The starting design is a 63-residue minibinder whose three helices sit against a protein tyrosine phosphatase, with helix 1 making most of the contact.

Target: MKNFAVCFVCLGNICRSPTAEAVMRAQIDAAGLHEVIAVDSAGTGDWHVGEAPDARAQQAARRRGYDLSALRARQIAREDFERFDLLLAMDENNLRYLQQLCPAQQRSKVRLLMEFGTDARVREVADPYFGGAAGFEQVLDQCEDACRGLLAHMRGALAHA

Starting binder: GNHSYSSEQKRLLEILIKEKAKKLKKQLKEEIEEGDDEESEKAKIVLKLLDSEEGIRIVIRMI

Structure prediction before any mutation:
Amino acid sequence: MKNFAVCFVCLGNICRSPTAEAVMRAQIDAAGLHEVIAVDSAGTGDWHVGEAPDARAQQAARRRGYDLSALRARQIAREDFERFDLLLAMDENNLRYLQQLCPAQQRSKVRLLMEFGTDARVREVADPYFGGAAGFEQVLDQCEDACRGLLAHMRGALAHA
Amino acid sequence: GNHSYSSEQKRLLEILIKEKAKKLKKQLKEEIEEGDDEESEKAKIVLKLLDSEEGIRIVIRMI
């Protein structure tokens, strides 16, 4: 029985958002909440639909024990604003896209992932493509940090429901 | 309906792709100034691709 659902969103759904999904799922499982919290990811673009995550993202995640290999890219749809309680944008462009797609009554569901991180000055999970191997490690560091804060938020929401 | 929703969604994405391409150009120019010779040469190649809509499509599909 799922009482809360969250979806991570980036451009292609092959690097950042599937990494966030896997990290969040692992934290949910470790907290014993997999029957209570659902997690997914999607992209604003459609050109990777059906593709597995980027090999570099998979390699970096695997070194930390996360398996992204079964994930497949999909494009965000209007129905997702009904399905999910939160949609977490990786960057400002992702946020703007979601805000314009989102029905006005549901706009509070759309937020930047890094709002849940420990450093208020950091607003985005940067696109790792031009950061080399370090860029993919940075994505993982940011997702691990922000997902901890997001889990605490969701636990609070579930406790007061 | 569906046609209107899909067309509006595509138009917004096109706008955001062009904005991402502009940000990427700025990032690549910084890489050329601060990177080593090998990194600078890779950045120059991608920068040239971003001068056309076809090249933008190629680069965006990589990331």

Binder helix 1 runs along the target's helical residues L101, Y97 and N93, then reaches loop residues D127 and F130. Helix 2 also touches target F130, while helix 3 and the binder's tail meet target W47, H48 and Y129. All structures and binding outcomes here are computed, not measured. Each mutant is compared with its parent, the best design so far.

Q: Does the binder bind the target better with L16F/E19S/K20A/Q27M?

A: No, it is predicted to bind worse. The mutant has no reliable placement. Removing the salt bridges from binder E19 to target R96 and binder K20 to target D127 may contribute, but no substitution can be singled out.

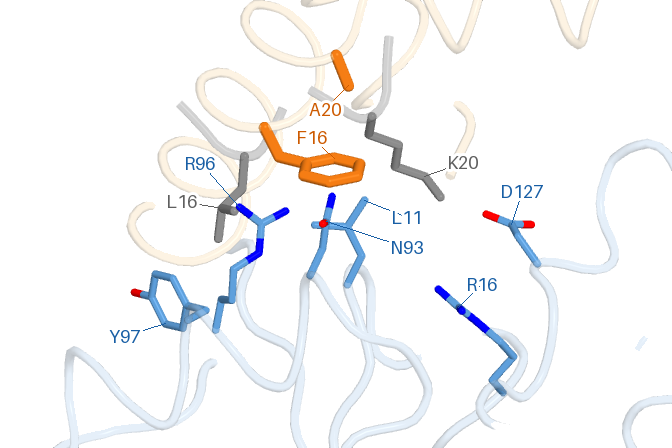
K20A and L16F overlaid on the parent's pose, with old side chains gray, new ones orange, and target residues, including R96, Y97 and D127, blue. Only one of the repeated predictions is pictured each time, with dashes for its possible hydrogen bonds; the discussion ignores those that don't recur across predictions.

Q: What happens to binding if we go with L16T/E19V/Q27D/L28W?

A: Predicted binding gets weaker, and the pose is uncertain. In the parent, binder L16 and E19 engage the target helix around R96, while binder Q27 and L28 lie by target F130. Either patch could be disturbed.

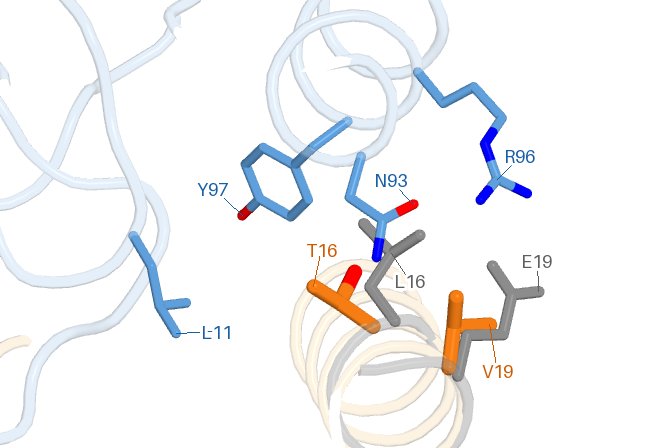
L16T and E19V overlaid on the parent's pose near target L11, N93, R96 and Y97.

Q: Does binding survive Q27W intact?

A: No, it is predicted to weaken. Binder Q27 only grazes target F130. Tryptophan may be too bulky there, though without a dependable pose this is a guess.

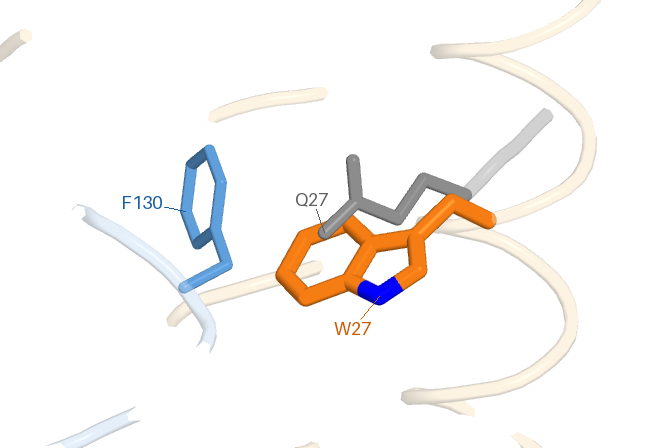
Q27W overlaid on the parent's pose beside target F130.

Q: Does the binder do better with V46W?

A: No, computed binding is about the same. Both side chains rest on target F130 from helix 2, so the larger ring seems tolerated without adding anything useful.

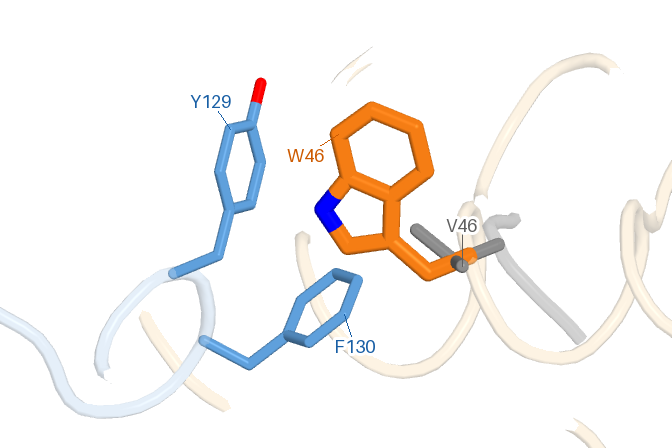
V46W beside target Y129 and F130.

Q: What happens with I60L?

A: Modelled binding gets weaker. Binder I60 lies against target W47 and hydrogen-bonds to it through the backbone, whereas the mutant cannot be placed reliably. Leucine is the same size but branches differently, suggesting that shape matters here.

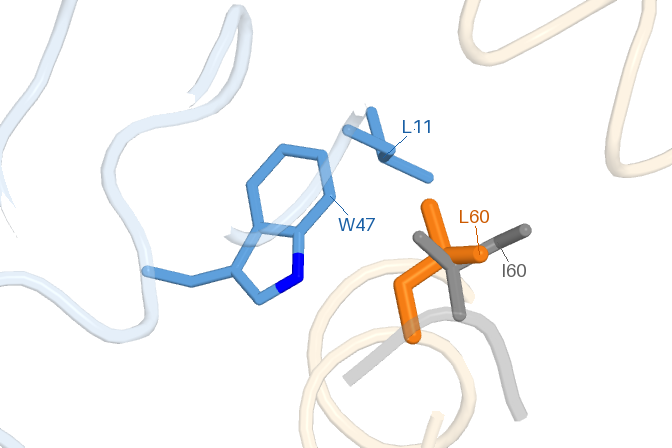
I60L near target L11 and W47.

Q: Does binding survive R61H intact?

A: Yes, it is predicted to be about the same. Histidine keeps arginine's contact with target W47 and its backbone hydrogen bond to target H48, neither of which requires a positive charge. The starting design remains the parent.

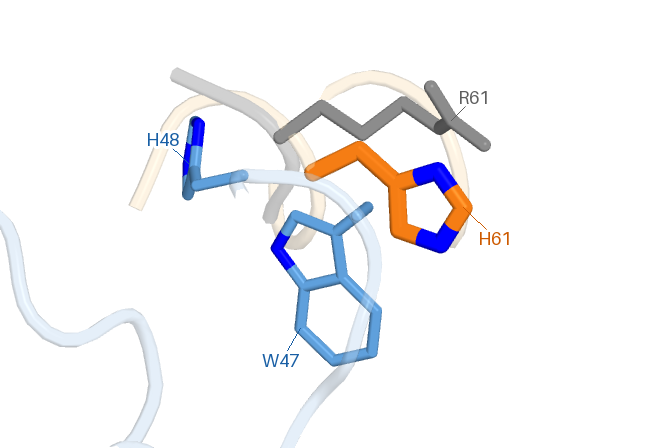
R61H beside target W47 and H48.

Q: Does the binder bind better with L16F alone?

A: Yes, far better in the prediction, and this becomes the parent. Phenylalanine keeps leucine's contacts with target N93, R96 and Y97, reaches Q100, and adds a backbone hydrogen bond to N93. Binder Y5, R61 and M62 also gain hydrogen bonds, so the broad ring may seat the whole binder better. Its companions in the first mutant evidently masked this benefit.

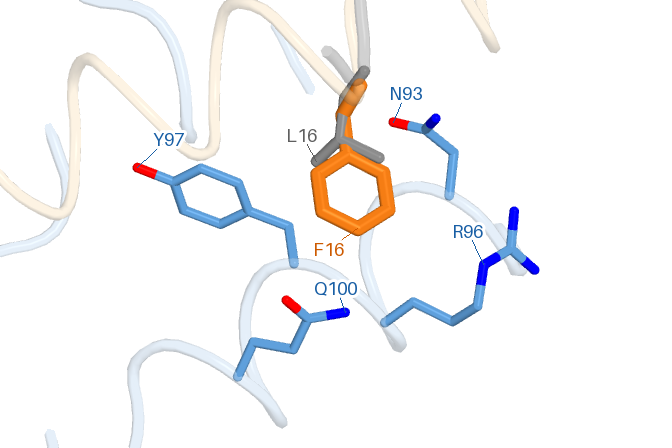
L16F among target N93, R96, Y97 and Q100.

Q: What happens to binding if we go with K20N?

A: It is predicted to improve, and K20N is carried forward. Lysine forms a salt bridge with target D127 but also sits near the positive target R16. Asparagine gives up both and still touches target L11, while binder E19 and K23 gain contact with target N93. Relief from repulsion may outweigh the lost bridge.

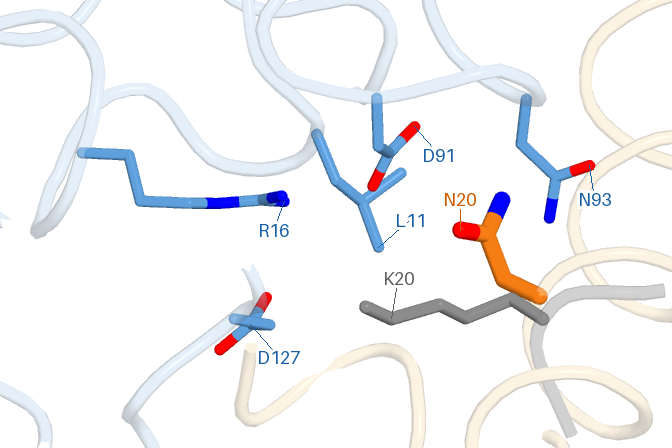
K20N near target L11, R16, N93 and D127.

Q: Does binding survive R61Y intact?

A: No, predicted binding weakens sharply. Binder R61 holds target W47 through packing and a backbone hydrogen bond. The mutant has no trustworthy pose, so contacts cannot explain the drop.

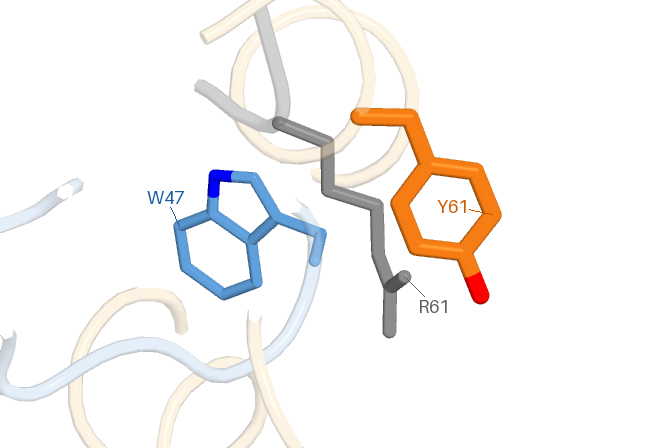
R61Y overlaid on the parent's pose beside target W47.

Q: Does the binder do better with Y5E/N20Q/D37P/R61Y?

A: No, computed binding is about the same, and the parent stays. Binder E5 keeps target R78 but loses L101, binder Q20 gains a hydrogen bond to target N93, and position 37 makes no lasting contact. Binder Y61 touches target W47, with the backbone bond now coming from binder I60. The cost of R61Y apparently depends on its companions.

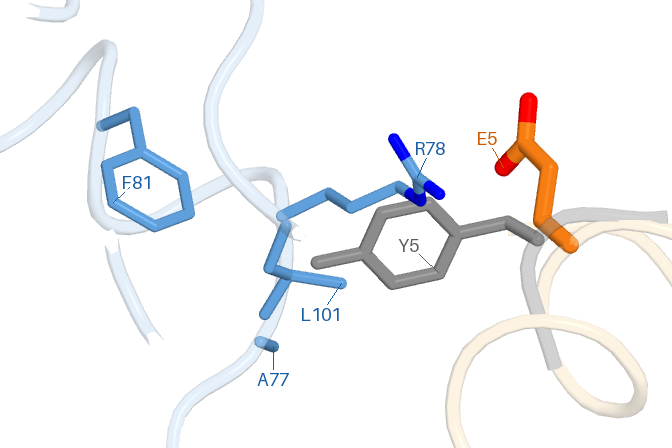
Y5E near target R78, F81 and L101.

Q: What happens with Y5D/R61K?

A: Predicted binding improves, making this the parent. Binder D5 loses target L101 but stays against R78, and binder K61 retains arginine's contacts with target W47. An acid may suit the positive target R78, but no new salt bridge appears, and neither substitution is tested alone.

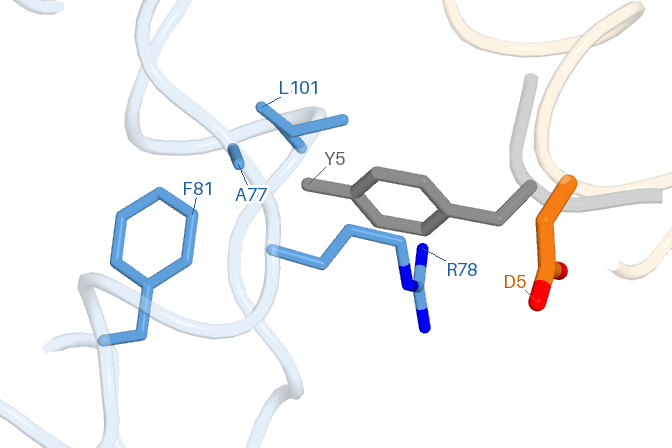
Y5D near target R78, F81 and L101.

Q: Does binding survive N20L/I60M/K61R/I63Y intact?

A: No, it is predicted to be far weaker. Binder L20 only brushes target L11, and position 63 loses target L11 and F130 while gaining D127. Binder F16, E19 and K23 all lose contacts with target N93, suggesting that the combination shifts helix 1.

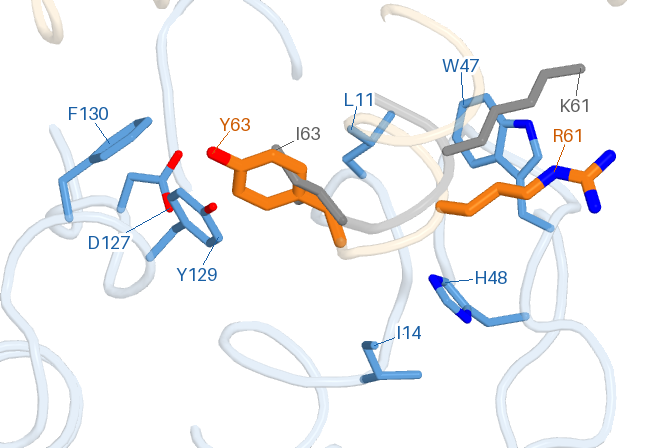
I63Y and K61R with target W47, H48, D127, Y129 and F130.

Q: Does the binder bind better with F16Y?

A: No, modelled binding is far worse. Tyrosine leaves target R96 and Q100 and hydrogen-bonds to target T44 and N94, while binder N20 and K23 lose contacts. Satisfying the added hydroxyl seems to draw the ring out of its seat, so new hydrogen bonds need not be a gain.

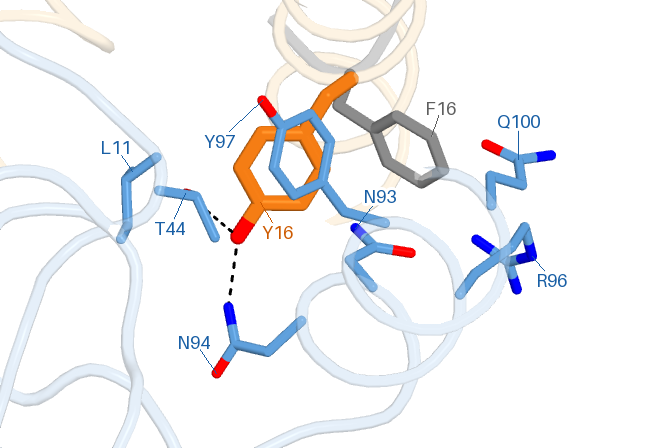
F16Y among target T44, N94, R96, Y97 and Q100.

Q: What happens if we go with E14N?

A: Nothing really; predicted binding is roughly unchanged. Neither side chain at this helix 1 position keeps in touch with the target, and the substitution is not retained.

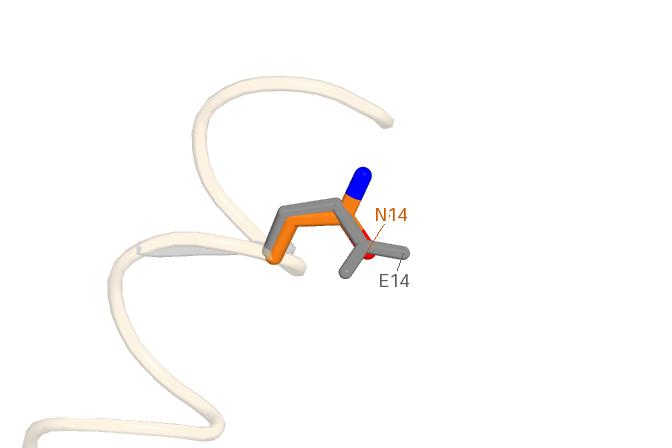
E14N, with no target residue close enough to draw.

Q: Does binding survive V46A/V59A/M62L/I63T intact?

A: No, computed binding falls steeply, leaving no dependable pose. All four original residues touch target F130, and binder M62 and I63 also cover target Y129. Shrinking or reshaping them together probably undoes a hydrophobic cluster around those rings.

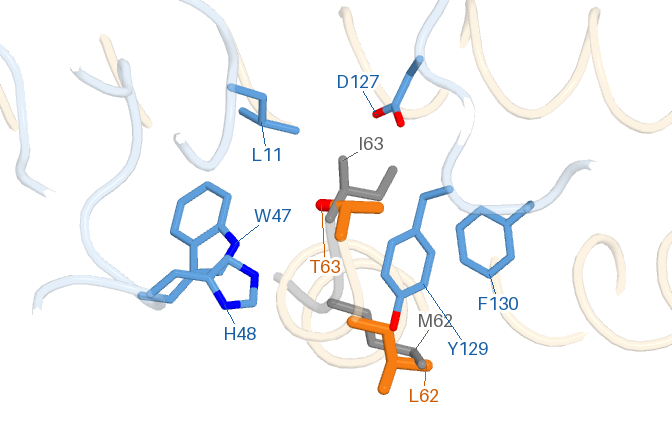
I63T and M62L near target L11, H48, Y129 and F130.

Q: Does the binder do better with Q9R/L13Q?

A: No, it is predicted to bind about the same, so the parent stays. Binder R9 keeps the hydrogen bond to the backbone of target I76 but loses the one to Y97. Binder Q13 retains target W47 while leaving G45 and Y97. New hydrogen bonds from binder N20, I60 and K61 may compensate.

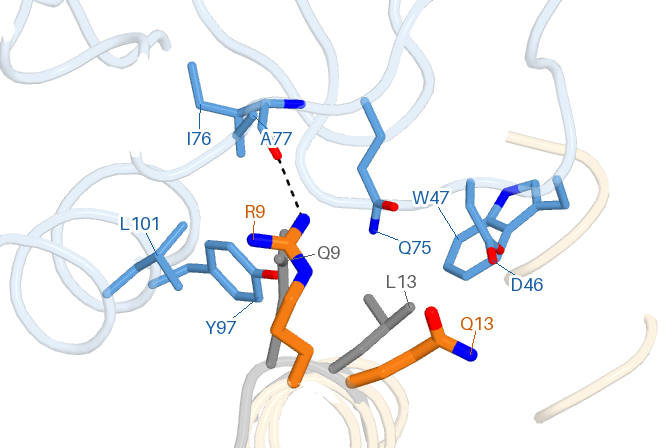
Q9R and L13Q near target W47, Q75, I76 and Y97.

Q: What happens with K10E/L13Q/K23T/I63Q?

A: Predicted binding improves, and all four are carried forward. Binder Q13 now hydrogen-bonds to target D46 and Q75, which it does not do alongside Q9R. Binder T23 trades lysine's salt bridge with target E124 for a hydrogen bond to N93. Binder Q63 keeps isoleucine's contacts and adds a hydrogen bond to target D127, while position 10 stays off the interface. The added polar contacts plausibly help, but the credit belongs to the set.

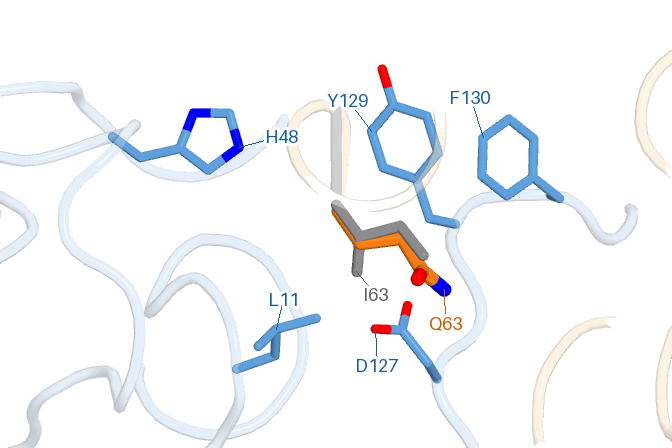
I63Q among target L11, D127, Y129 and F130.

Q: Does binding survive E19I/N20P intact?

A: No, it is predicted to weaken greatly, and no reliable placement emerges. Binder E19 and N20 both engage target N93 in the parent. Proline lacks the backbone hydrogen that a helix needs and may distort helix 1 here, although E19I could also contribute.

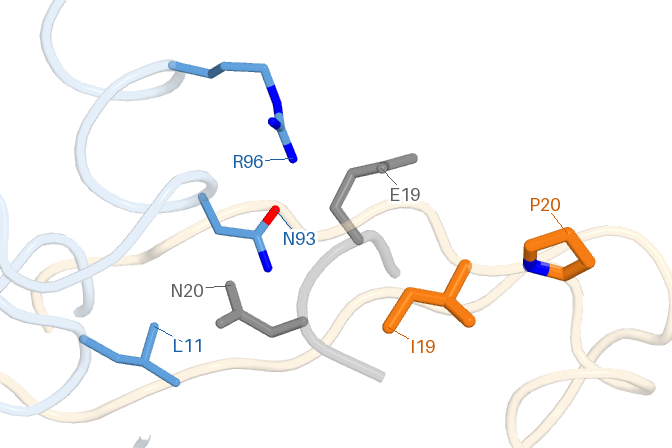
N20P and E19I overlaid on the parent's pose near target L11, N93 and R96.

Q: Which design comes out best?

A: The one carrying Y5D/K10E/L13Q/L16F/K20N/K23T/R61K/I63Q. It is predicted to bind far better than the start, and its interface is modelled with confidence.

Final binder: GNHSDSSEQERLQEIFIKENAKTLKKQLKEEIEEGDDEESEKAKIVLKLLDSEEGIRIVIKMQ

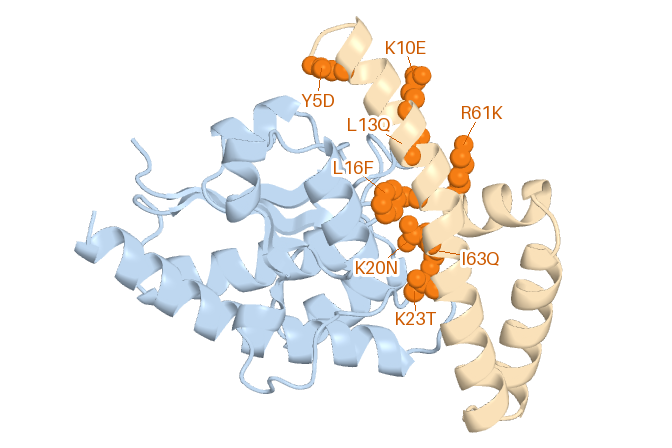
The final complex, with the target pale blue, the binder pale orange, and side chains that differ from the start as orange spheres.

Q: What does this target want from a binder?

A: The predictions most clearly favor phenylalanine at binder position 16, against target N93, R96, Y97 and Q100, and neutral asparagine over lysine at position 20, near target L11 and R16. Each is supported by a single substitution.

They also favor keeping hydrophobic binder V46, V59 and M62 around target F130, isoleucine at binder position 60, and backbone hydrogen bonds from positions 61 and 62 to the target's W47 and H48 loop. With evidence only from combinations, they support binder D5 and K61, plus neutral hydrogen-bonding side chains at 13, 23 and 63, facing target D46, N93 and D127 respectively.

On the binder, the predictions argue against tyrosine at 16, tryptophan at 27, leucine at 60, trimming the cluster around target F130, and probably proline within helix 1. Tyrosine at 61 is risky, being tolerated only alongside other substitutions.